A tryptophan, the largest aromatic side chain a protein can offer, marks this site on an acyltransferase from Actinomycetes. Around it, short strands and loops present a proline, several glycines and serines, and scattered charges. The binder is a 117-residue nanobody. Every structure and binding outcome here comes from computation, with none measured at the bench.

Target: MSSLVRPGVIFRDRKVSIGSGSTVNYRCIFDNRVGVEVGNSVGIGIGVVFLNTDHNTDDPASRAGKSIWGPISVGDGAFIGSGSTILPGVSIGEGCVIGAGAVVTKDCLPHGLYAGTPAKRIRDLPLPSADTERALNVG

Starting nanobody: EVQLVESGGGLVQPGGSLRLSCAASGGTFSSNNMGWFRQAPGKEREFVAAIFLRSGFAAYADSVKGRFTISADNSKNTAYLQMNSLKPEDTAVYYCAKKGDGIFRDWGQGTLVTVSS

Folding the sequences together gives this model.
């Protein structure tokens, strides 16, 4: 299986990996200065923004201070709802669902529904069954 | 608290090779990312390479792609940077970095690489 990238997606750089069976929907933005890794069978909704770079804000005279870099990982089978923003350094665990419009500021443990600004784990999602887990591991 | 110790820097002629090592100790290890950055005198620290430990995906700055290779040995908690076909513009202090609290926060003290005739 191949990946599908819809029109209007912006890649700031070539530092991106998108696994097989994954879809990147219209108008997503990858600020991928130090890497964005997207696993297999991931669904990324419309207009999702991935940020690799931020600034140290400790100096009140210059809040946009020295660059901070944070790579992003999205685990296999995750679904990221449209309009979400993924902050630098976030790892989204396998099988996570990120609700539409979420701002993900911290790592998401696998098989959870996360939503809100900032995103919080709302509930656990079903774990793979023995048959489903066998099929996923063949992959 | 993660401690990072870089080694392998030195003086090398243009076209030569060096292998940098970054040994990590302390802290909790997970599927975190490791990276290499460098800083030449009078310049801002710049990205060189990062490796995504879970998948093995490696990202490189355009200036080093094809010449440098990042790798890791999780059993030794060590990242490596193989630097081939070195050029004078590669002269810099090289820093190993490990992702902590979502960003590249944990830094070593650096190892100097000088590429000169």
């Amino acid at each position: 299986m191949s990946s599908l990238v819809r029109p209007g997606v912006i890649f700031r750089d070539r530092k991106v990996s998108i696994g097989s069976g994954s879809t990147v929907n219209y108008r997503c933005i990858f600020d991928n200065r130090v890497g964005v890794e997207v696993g297999n069978s991931v669904g990324i909704g419309i207009g999702v923004v991935f940020l690799n770079t931020d600034h140290n804000t400790d100096d009140p005279a210059s809040r946009a201070g020295k660059s901070i870099w944070g790579p992003i990982s999205v685990g296999d089978g995750a679904f990221i709802g449209s309009g979400s923003t993924i902050l630098p350094g976030v790892s989204i665990g396998e099988g996570c669902v990120i609700g539409a419009g979420a701002v993900v500021t911290k790592d998401c443990l696998p098989h959870g529904l996360y939503a809100g600004t900032p995103a919080k784990r709302i509930r656990d999602l079903p774990l793979p069954s023995a048959d489903t887990e066998r099929a996923l591991n063949v992959g | 608290e993660v401690q990072l110790v870089e080694s392998g820097g030195g003086l090398v002629q243009p076209g030569g090779s060096l292998r940098l090592s970054c040994a990590a100790s302390g802290g909790t290890f997970s599927s975190n990312n490791m990276g290499w950055f460098r800083q030449a005198p009078g310049k801002e620290r710049e990205f060189v390479a990062a490796i995504f430990l879970r998948s093995g995906f490696a990202a490189y700055a355009d200036s080093v792609k094809g010449r440098f290779t990042i790798s890791a040995d999780n059993s030794k908690n060590t990242a490596y940077l193989q630097m081939n076909s070195l050029k004078p513009e590669d002269t810099a202090v090289y820093y190993c970095a490990k992702k902590g609290d979502g960003i590249f926060r944990d830094w070593g003290q650096g190892t100097l690489v000088t590429v000169s005739s």

Residues are numbered sequentially along each chain, with no antibody scheme. At the start, the nanobody's Phe37, Ile103, Phe104 and Trp107 gather around that tryptophan, target Trp69. Its CDR2 loop covers target Lys15 to Ser17 and Glu37, while Asn33 in CDR1 touches target Pro71. Each mutant is built on the baseline, the best design so far, and compared with it. Mutations always belong to the nanobody.

Does combining Phe52Leu and Gly102Asp raise, lower or preserve binding?

Prediction: It lowers it. Phe52 in CDR2 lies against target Gly35, Glu37 and Pro71, while Gly102 in CDR3 grazes the target's Pro88 to Val90 loop. The mutant cannot be placed reliably on the target. Losing a flat ring or adding a charge beside that loop could each be responsible.

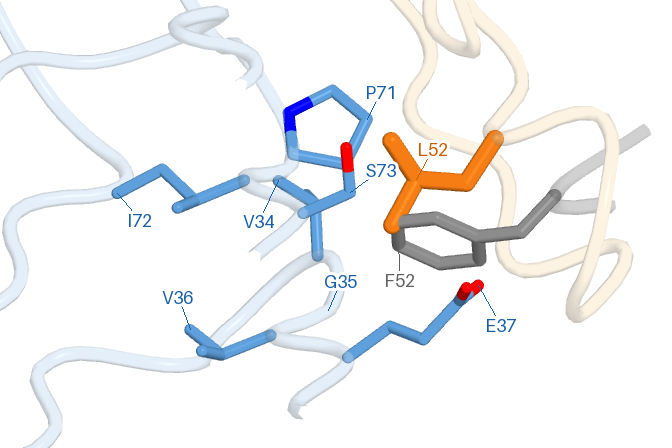
Phe52Leu near target Gly35, Glu37 and Pro71, with the old side chain in gray, the new one in orange and target residues in blue. The close-ups each come from a single predicted structure, whose polar contacts are dashed; the text goes by what most predictions agree on, which may be fewer bonds.

Which direction does binding move with Arg54Ala?

Prediction: Downward. Arg54 in CDR2 forms a salt bridge with target Glu37, which alanine has neither the reach nor the charge to make. No dependable binding geometry emerges, suggesting that the bridge helps anchor the starting design.

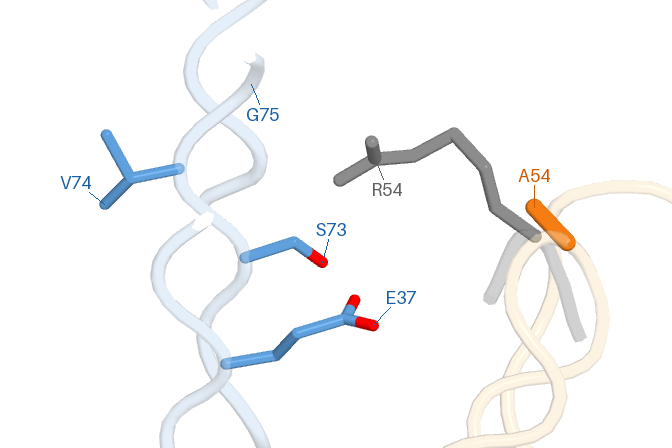
Arg54Ala beside target Glu37 and Ser73.

Does a mutant with Phe52Lys, Arg54His and Lys99Asn retain, exceed or fall short of baseline binding?

Prediction: It falls far short. It gives up the ring at 52, the salt-bridging arginine, and the CDR3 lysine that hydrogen bonds to target Ser91 and the Gly89 backbone. Its placement is uncertain, and the damage cannot be divided among the mutations.

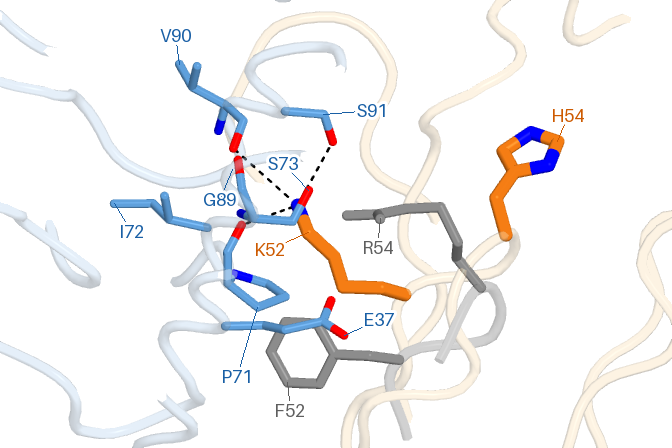
Phe52Lys and Arg54His with target Glu37, Pro71 and Ser73.

Would you expect Asn33His with Gly102Asn to help the nanobody engage the target?

Prediction: No, engagement seems about the same. His33 touches target Pro71 just as asparagine does. Asn102 adds a backbone-to-backbone hydrogen bond with target Gly89, without any net benefit, so the original design remains the baseline.

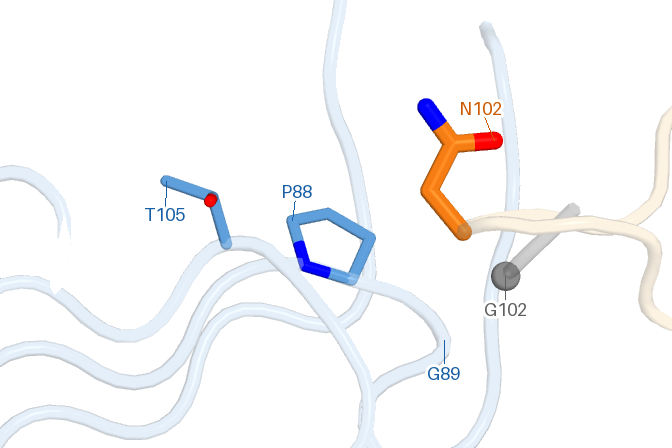
Gly102Asn near target Pro88, Gly89 and Thr105.

Would ordering Asn33His with Ala59Thr give me a better binder?

Prediction: Yes, a better one. Here His33 rests against target Pro71 and Gly89 and hydrogen bonds to Ser91 and the Pro71 backbone. Thr59 in CDR2 keeps alanine's contact with target Lys15 and adds a hydrogen bond to the Val34 backbone. Both side chains combine surface contact with a polar group, which plausibly suits a site with accessible backbone. Both enter the baseline.

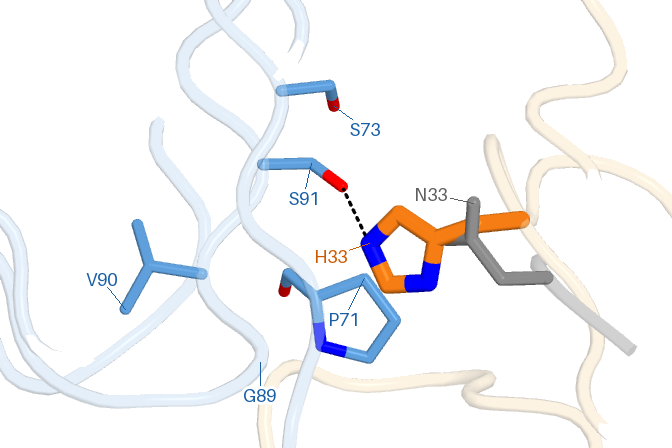
Asn33His among target Pro71, Gly89 and Ser91.

Do Gly102Thr and Phe104Leu together raise, lower or preserve binding?

Prediction: They raise it. The local contacts do not explain why: Thr102 only brushes target Asn56, and Leu104, also in CDR3, loses phenylalanine's contact with target Pro71. Elsewhere, the nanobody's Asn32 gains a backbone hydrogen bond to target Ser91 and Lys99 meets target Ile68, so the benefit may be indirect. Both mutations carry forward.

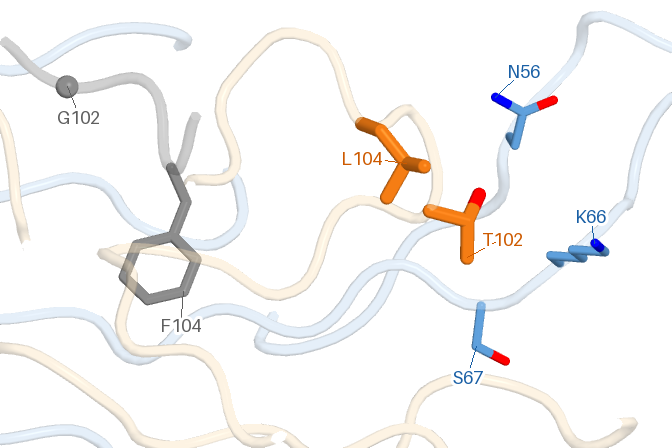
Gly102Thr and Phe104Leu near target Asn56, Lys66 and Ser67, with the old binder laid onto the new pose.

Which way does binding go with Ser31Thr, Thr59Ala and Thr102Asn?

Prediction: Downward. Thr31 in CDR1 loses serine's hydrogen bond to target Ser91, Ala59 cannot bond to the target's Val34 backbone, and Asn102 finds no lasting partner. Asn32 and His33 also lose their bonds to Ser91. These losses seem to outweigh a new salt bridge from Lys99 to target Asp107.

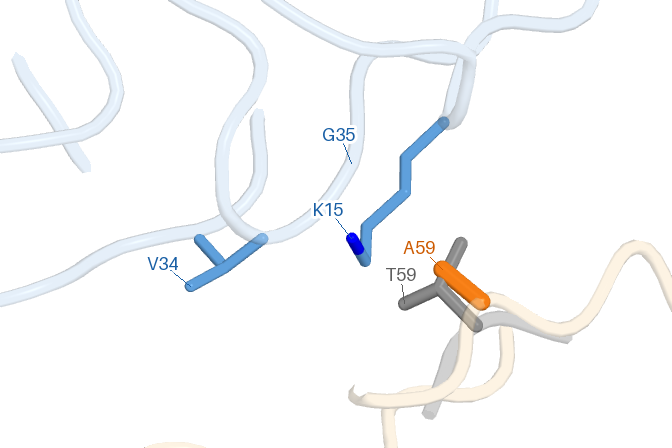
Thr59Ala beside target Lys15, Val34 and Gly35.

Does the reversion His33Asn retain, exceed or fall short of baseline binding?

Prediction: It falls short. Histidine hydrogen bonds to target Ser91 and the backbones of Pro71 and Gly89, whereas asparagine merely touches Pro71, and the nanobody shifts. This single mutation shows that histidine contributes in this baseline, probably because its polar ring spans neighboring target loops.

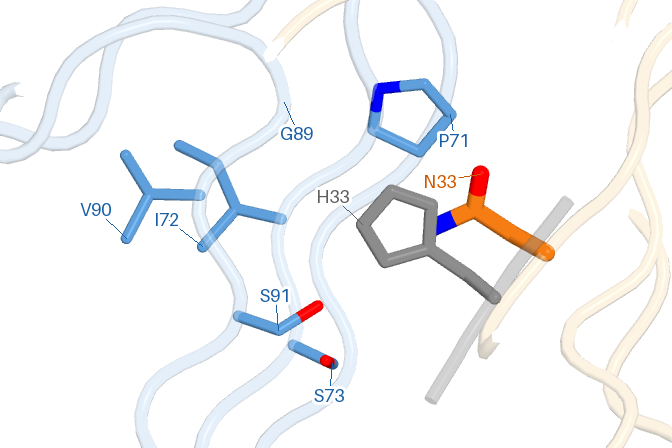
His33Asn with target Pro71, Gly89 and Ser91.

Would you expect Asn32Leu to help engagement?

Prediction: Yes, it should help. This CDR1 position keeps its backbone hydrogen bond to target Ser91, and leucine adds side-chain contact with Ser91 and Ser73. Small polar residues can evidently accommodate a nonpolar neighbor, and the extra covered surface is the likely benefit in this pose. Leu32 joins the baseline.

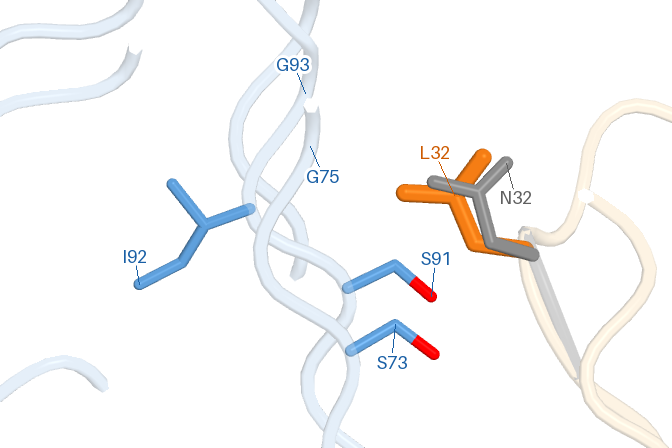
Asn32Leu next to target Ser73 and Ser91.

Would ordering Ser31Thr with Arg105Asp give me a better binder?

Prediction: No, a worse one. Thr31 gives up a faint contact with target Ser91, and CDR3 position 105 has no persistent target contact with either charge. His33 no longer lies against target Gly89, but these small differences leave the cause unclear.

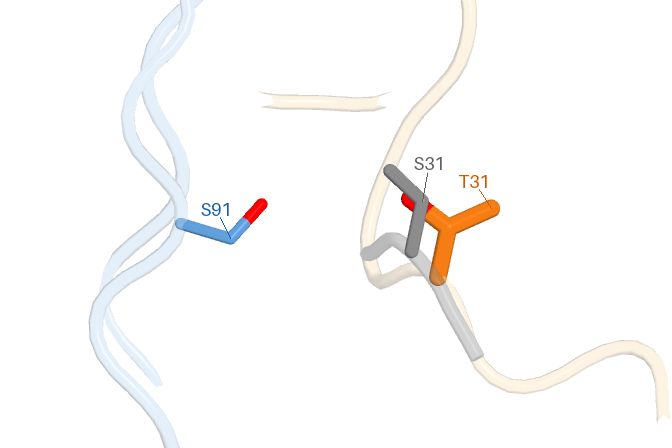
Ser31Thr near target Ser91.

Does pairing Ser31Thr with Leu53Val raise, lower or preserve binding?

Prediction: It lowers it sharply. Neither new side chain holds a target contact, and the original Leu53 in CDR2 has none either. Yet the nanobody shifts: Leu32 comes off target Ser73 and Ser91, and His33 loses its bond to the Gly89 backbone. Branching close to the backbone may reshape the loops that present these residues.

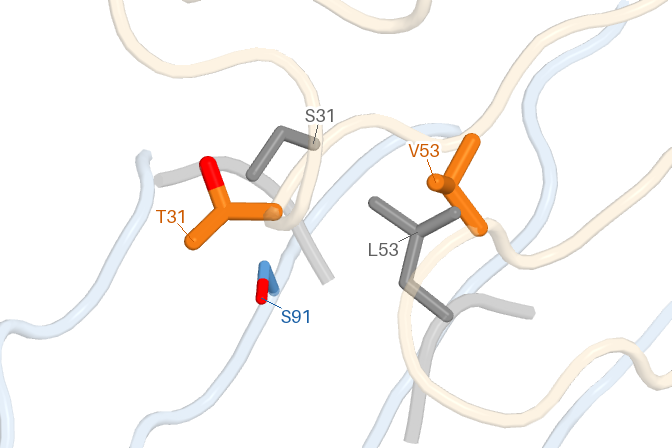
Ser31Thr and Leu53Val, with target Ser91.

Which direction does binding move with Leu53Val and Arg105Asp?

Prediction: Steeply downward. Both positions stay clear of the target, but again the pose moves and Leu32 loses its side-chain contacts with target Ser73 and Ser91. His33 drops its bond to the Pro71 backbone, and framework Asp62 approaches the like-charged target Asp13. The effect appears to come through repositioning.

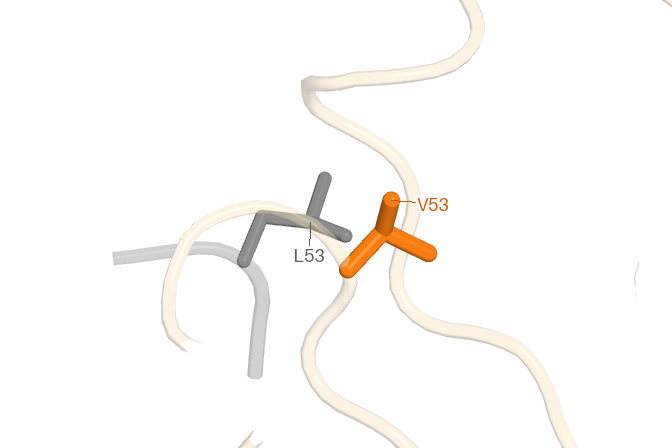
Leu53Val, with no target residue close enough to draw.

Does Leu32Thr with Phe57Gln retain, exceed or fall short of baseline binding?

Prediction: It falls well short. Thr32 hydrogen bonds to target Ser91 but loses leucine's broader contact. In CDR2, Gln57 offers a hydrogen bond to target Ser17 where phenylalanine covers Lys15, Val16 and Ser17. Polar bonds seem a poor trade for that coverage, though neither mutation is tested alone.

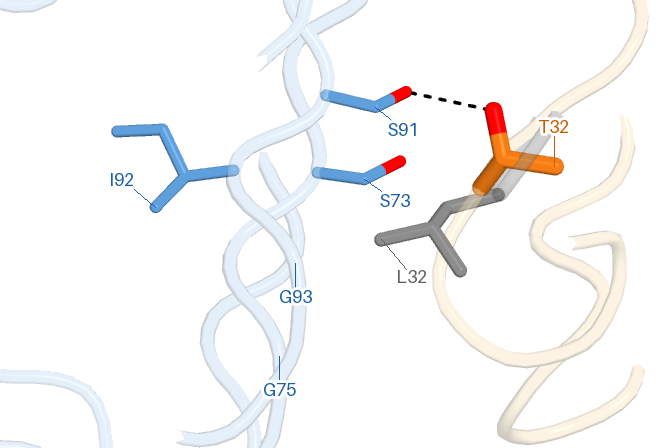
Leu32Thr beside target Ser73 and Ser91.

Would you expect Leu32Ser with Arg54Phe to help engagement?

Prediction: No, it should hinder it badly. In this baseline Arg54 makes salt bridges with target Glu37 and Asp76, while phenylalanine finds no stable partner. Ser32 only skims target Ser73 and Ser91, and His33 loses its hold on Gly89. Removing a positive charge from an acidic patch plausibly explains part of the drop.

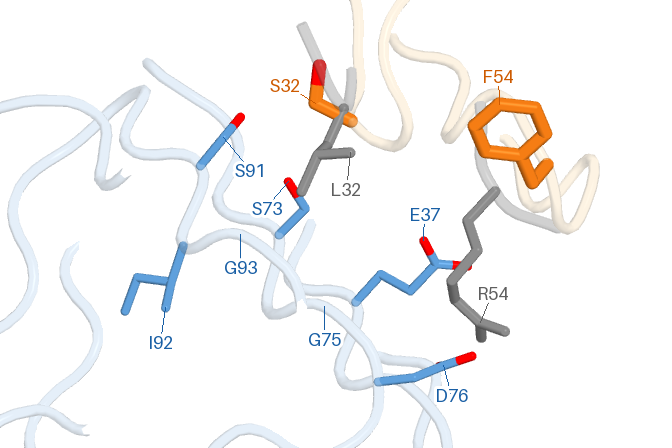
Leu32Ser and Arg54Phe with target Glu37, Ser73, Asp76 and Ser91.

Would ordering Arg54Leu with Gly100Lys give me a better binder?

Prediction: No, a worse one. Leu54 touches target Glu37 but cannot pair with its charge. In CDR3, Lys100 gains a salt bridge to the target's Asp54 and contact with Pro88, while giving up glycine's backbone hydrogen bond with target Trp69. The new bridge apparently does not repay the losses.

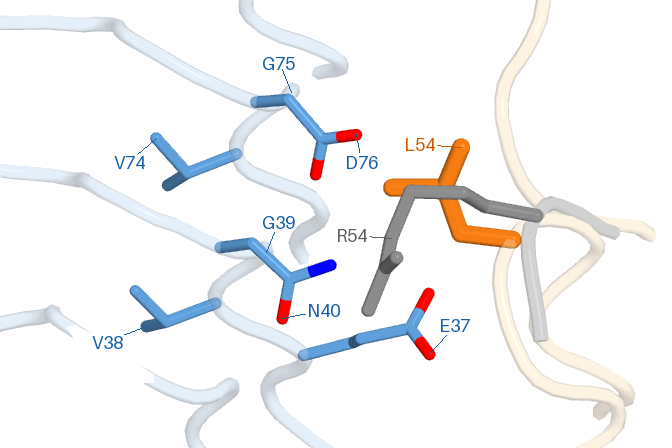
Arg54Leu near target Glu37, Gly39 and Asp76.

Do Leu32Ser, Leu53Val and Arg105Asp together raise, lower or preserve binding?

Prediction: They raise it. None of the new side chains keeps a regular target contact. The nanobody settles differently, bringing Arg45 onto target Trp69, Phe47 onto Lys15 and Phe52 onto Ile72, while His33 loses hydrogen bonds to Ser73 and the Pro71 backbone.

Leu53Val and Arg105Asp fare far worse with leucine at 32, so serine makes the difference in this combination. Perhaps a small residue lets the nanobody sit in a way that leucine obstructs, though the contacts do not establish that. All three mutations enter the baseline.

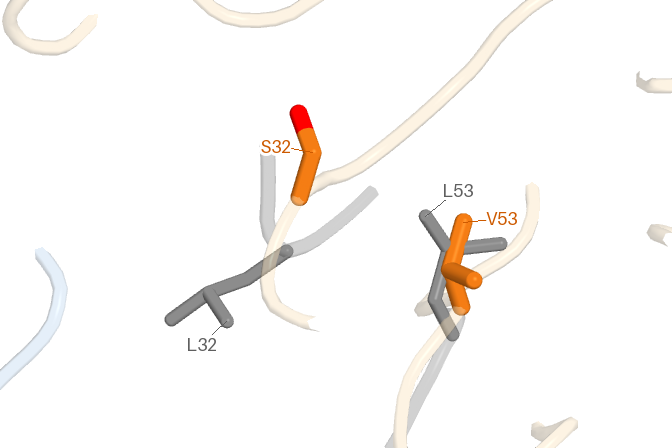
Leu32Ser and Leu53Val, with the old binder laid onto the new pose and no target residue close enough to draw.

Which way does binding go with Phe52Tyr?

Prediction: Far downward. Phenylalanine nestles between the target's Gly35 to Glu37 and Pro71 to Ser73 stretches, and tyrosine keeps only Ser73. Thr102 also loses contact with target Gly89 and Lys106. The added hydroxyl is the only chemical difference, suggesting a snug spot with no room or partner for it.

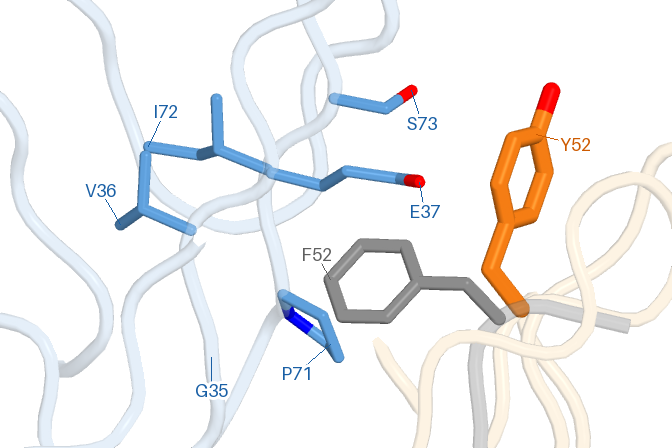
Phe52Tyr between target Gly35 to Glu37 and Pro71 to Ser73.

Does a mutant with Ser55Glu, Lys99Glu and Ile103Leu retain, exceed or fall short of baseline binding?

Prediction: It falls far short. Ser55 in CDR2 hydrogen bonds to target Glu37, Lys99 pairs with target Asp107, and Ile103 contacts target Ile68 and Pro88. The mutant has no trustworthy placement. Each new glutamate would face an acidic residue, so repulsion is a likely cause, although the reshaped side chain at 103 may contribute.

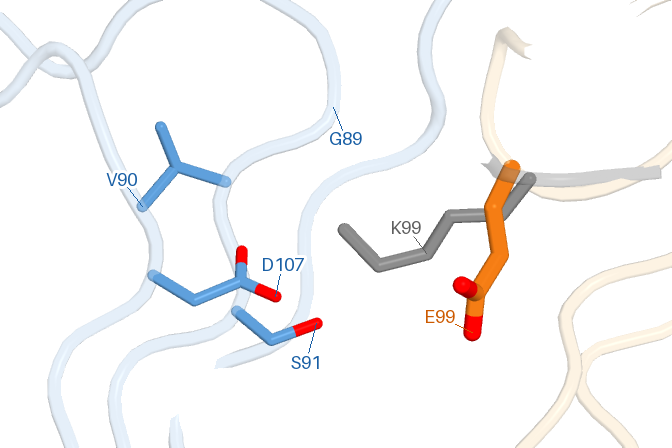
Lys99Glu near target Gly89, Ser91 and Asp107, with the mutant laid onto the earlier design's pose.

The best design overall is therefore the baseline that gained Leu32Ser, Leu53Val and Arg105Asp. Relative to the start it carries Asn32Ser, Asn33His, Leu53Val, Ala59Thr, Gly102Thr, Phe104Leu and Arg105Asp. Its predicted binding is far better than the starting design's, and its interface is modelled with confidence.

Final nanobody: EVQLVESGGGLVQPGGSLRLSCAASGGTFSSSHMGWFRQAPGKEREFVAAIFVRSGFATYADSVKGRFTISADNSKNTAYLQMNSLKPEDTAVYYCAKKGDTILDDWGQGTLVTVSS

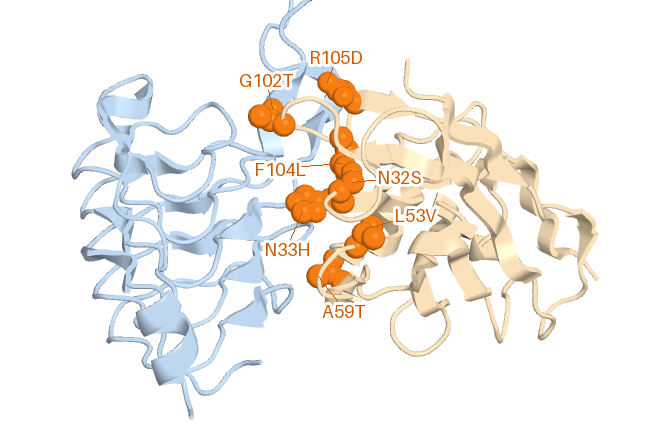
The whole final complex, with the target in pale blue, the nanobody in pale orange and side chains that differ from the start as orange spheres.

What does this target want? The predictions favor a largely hydrophobic cradle for its Trp69, supplied by nanobody Phe37, Leu104 and Trp107 along with Arg45, and with Ile103 beside it on target Ile68 and Pro88. They favor phenylalanine at 52, between target Glu37 and Pro71. The best design also keeps aromatic coverage from Phe47 and Phe57 along target Lys15 to Ser17.

Around these, the favored polar residues are histidine at 33 against target Pro71, threonine at 59 for the Val34 backbone, serine at 55 for Glu37, and lysine at 99 for Asp107 and the Gly89 backbone. Only histidine among these is tested alone. Arginine at 54 is worth keeping, since every mutant replacing it fares worse, even though its salt bridges are absent from the final pose. Position 32 depends on context: leucine is favored with Leu53 and Arg105, and serine with Val53 and Asp105.

The predictions argue against a hydroxyl on the ring at 52 and, less directly, against acidic side chains facing target Glu37 or Asp107, threonine at 31, and trading broad contact for a hydrogen bond. They also favor judging mutations in combination, because residues that never touch this target can still change how the nanobody sits on it.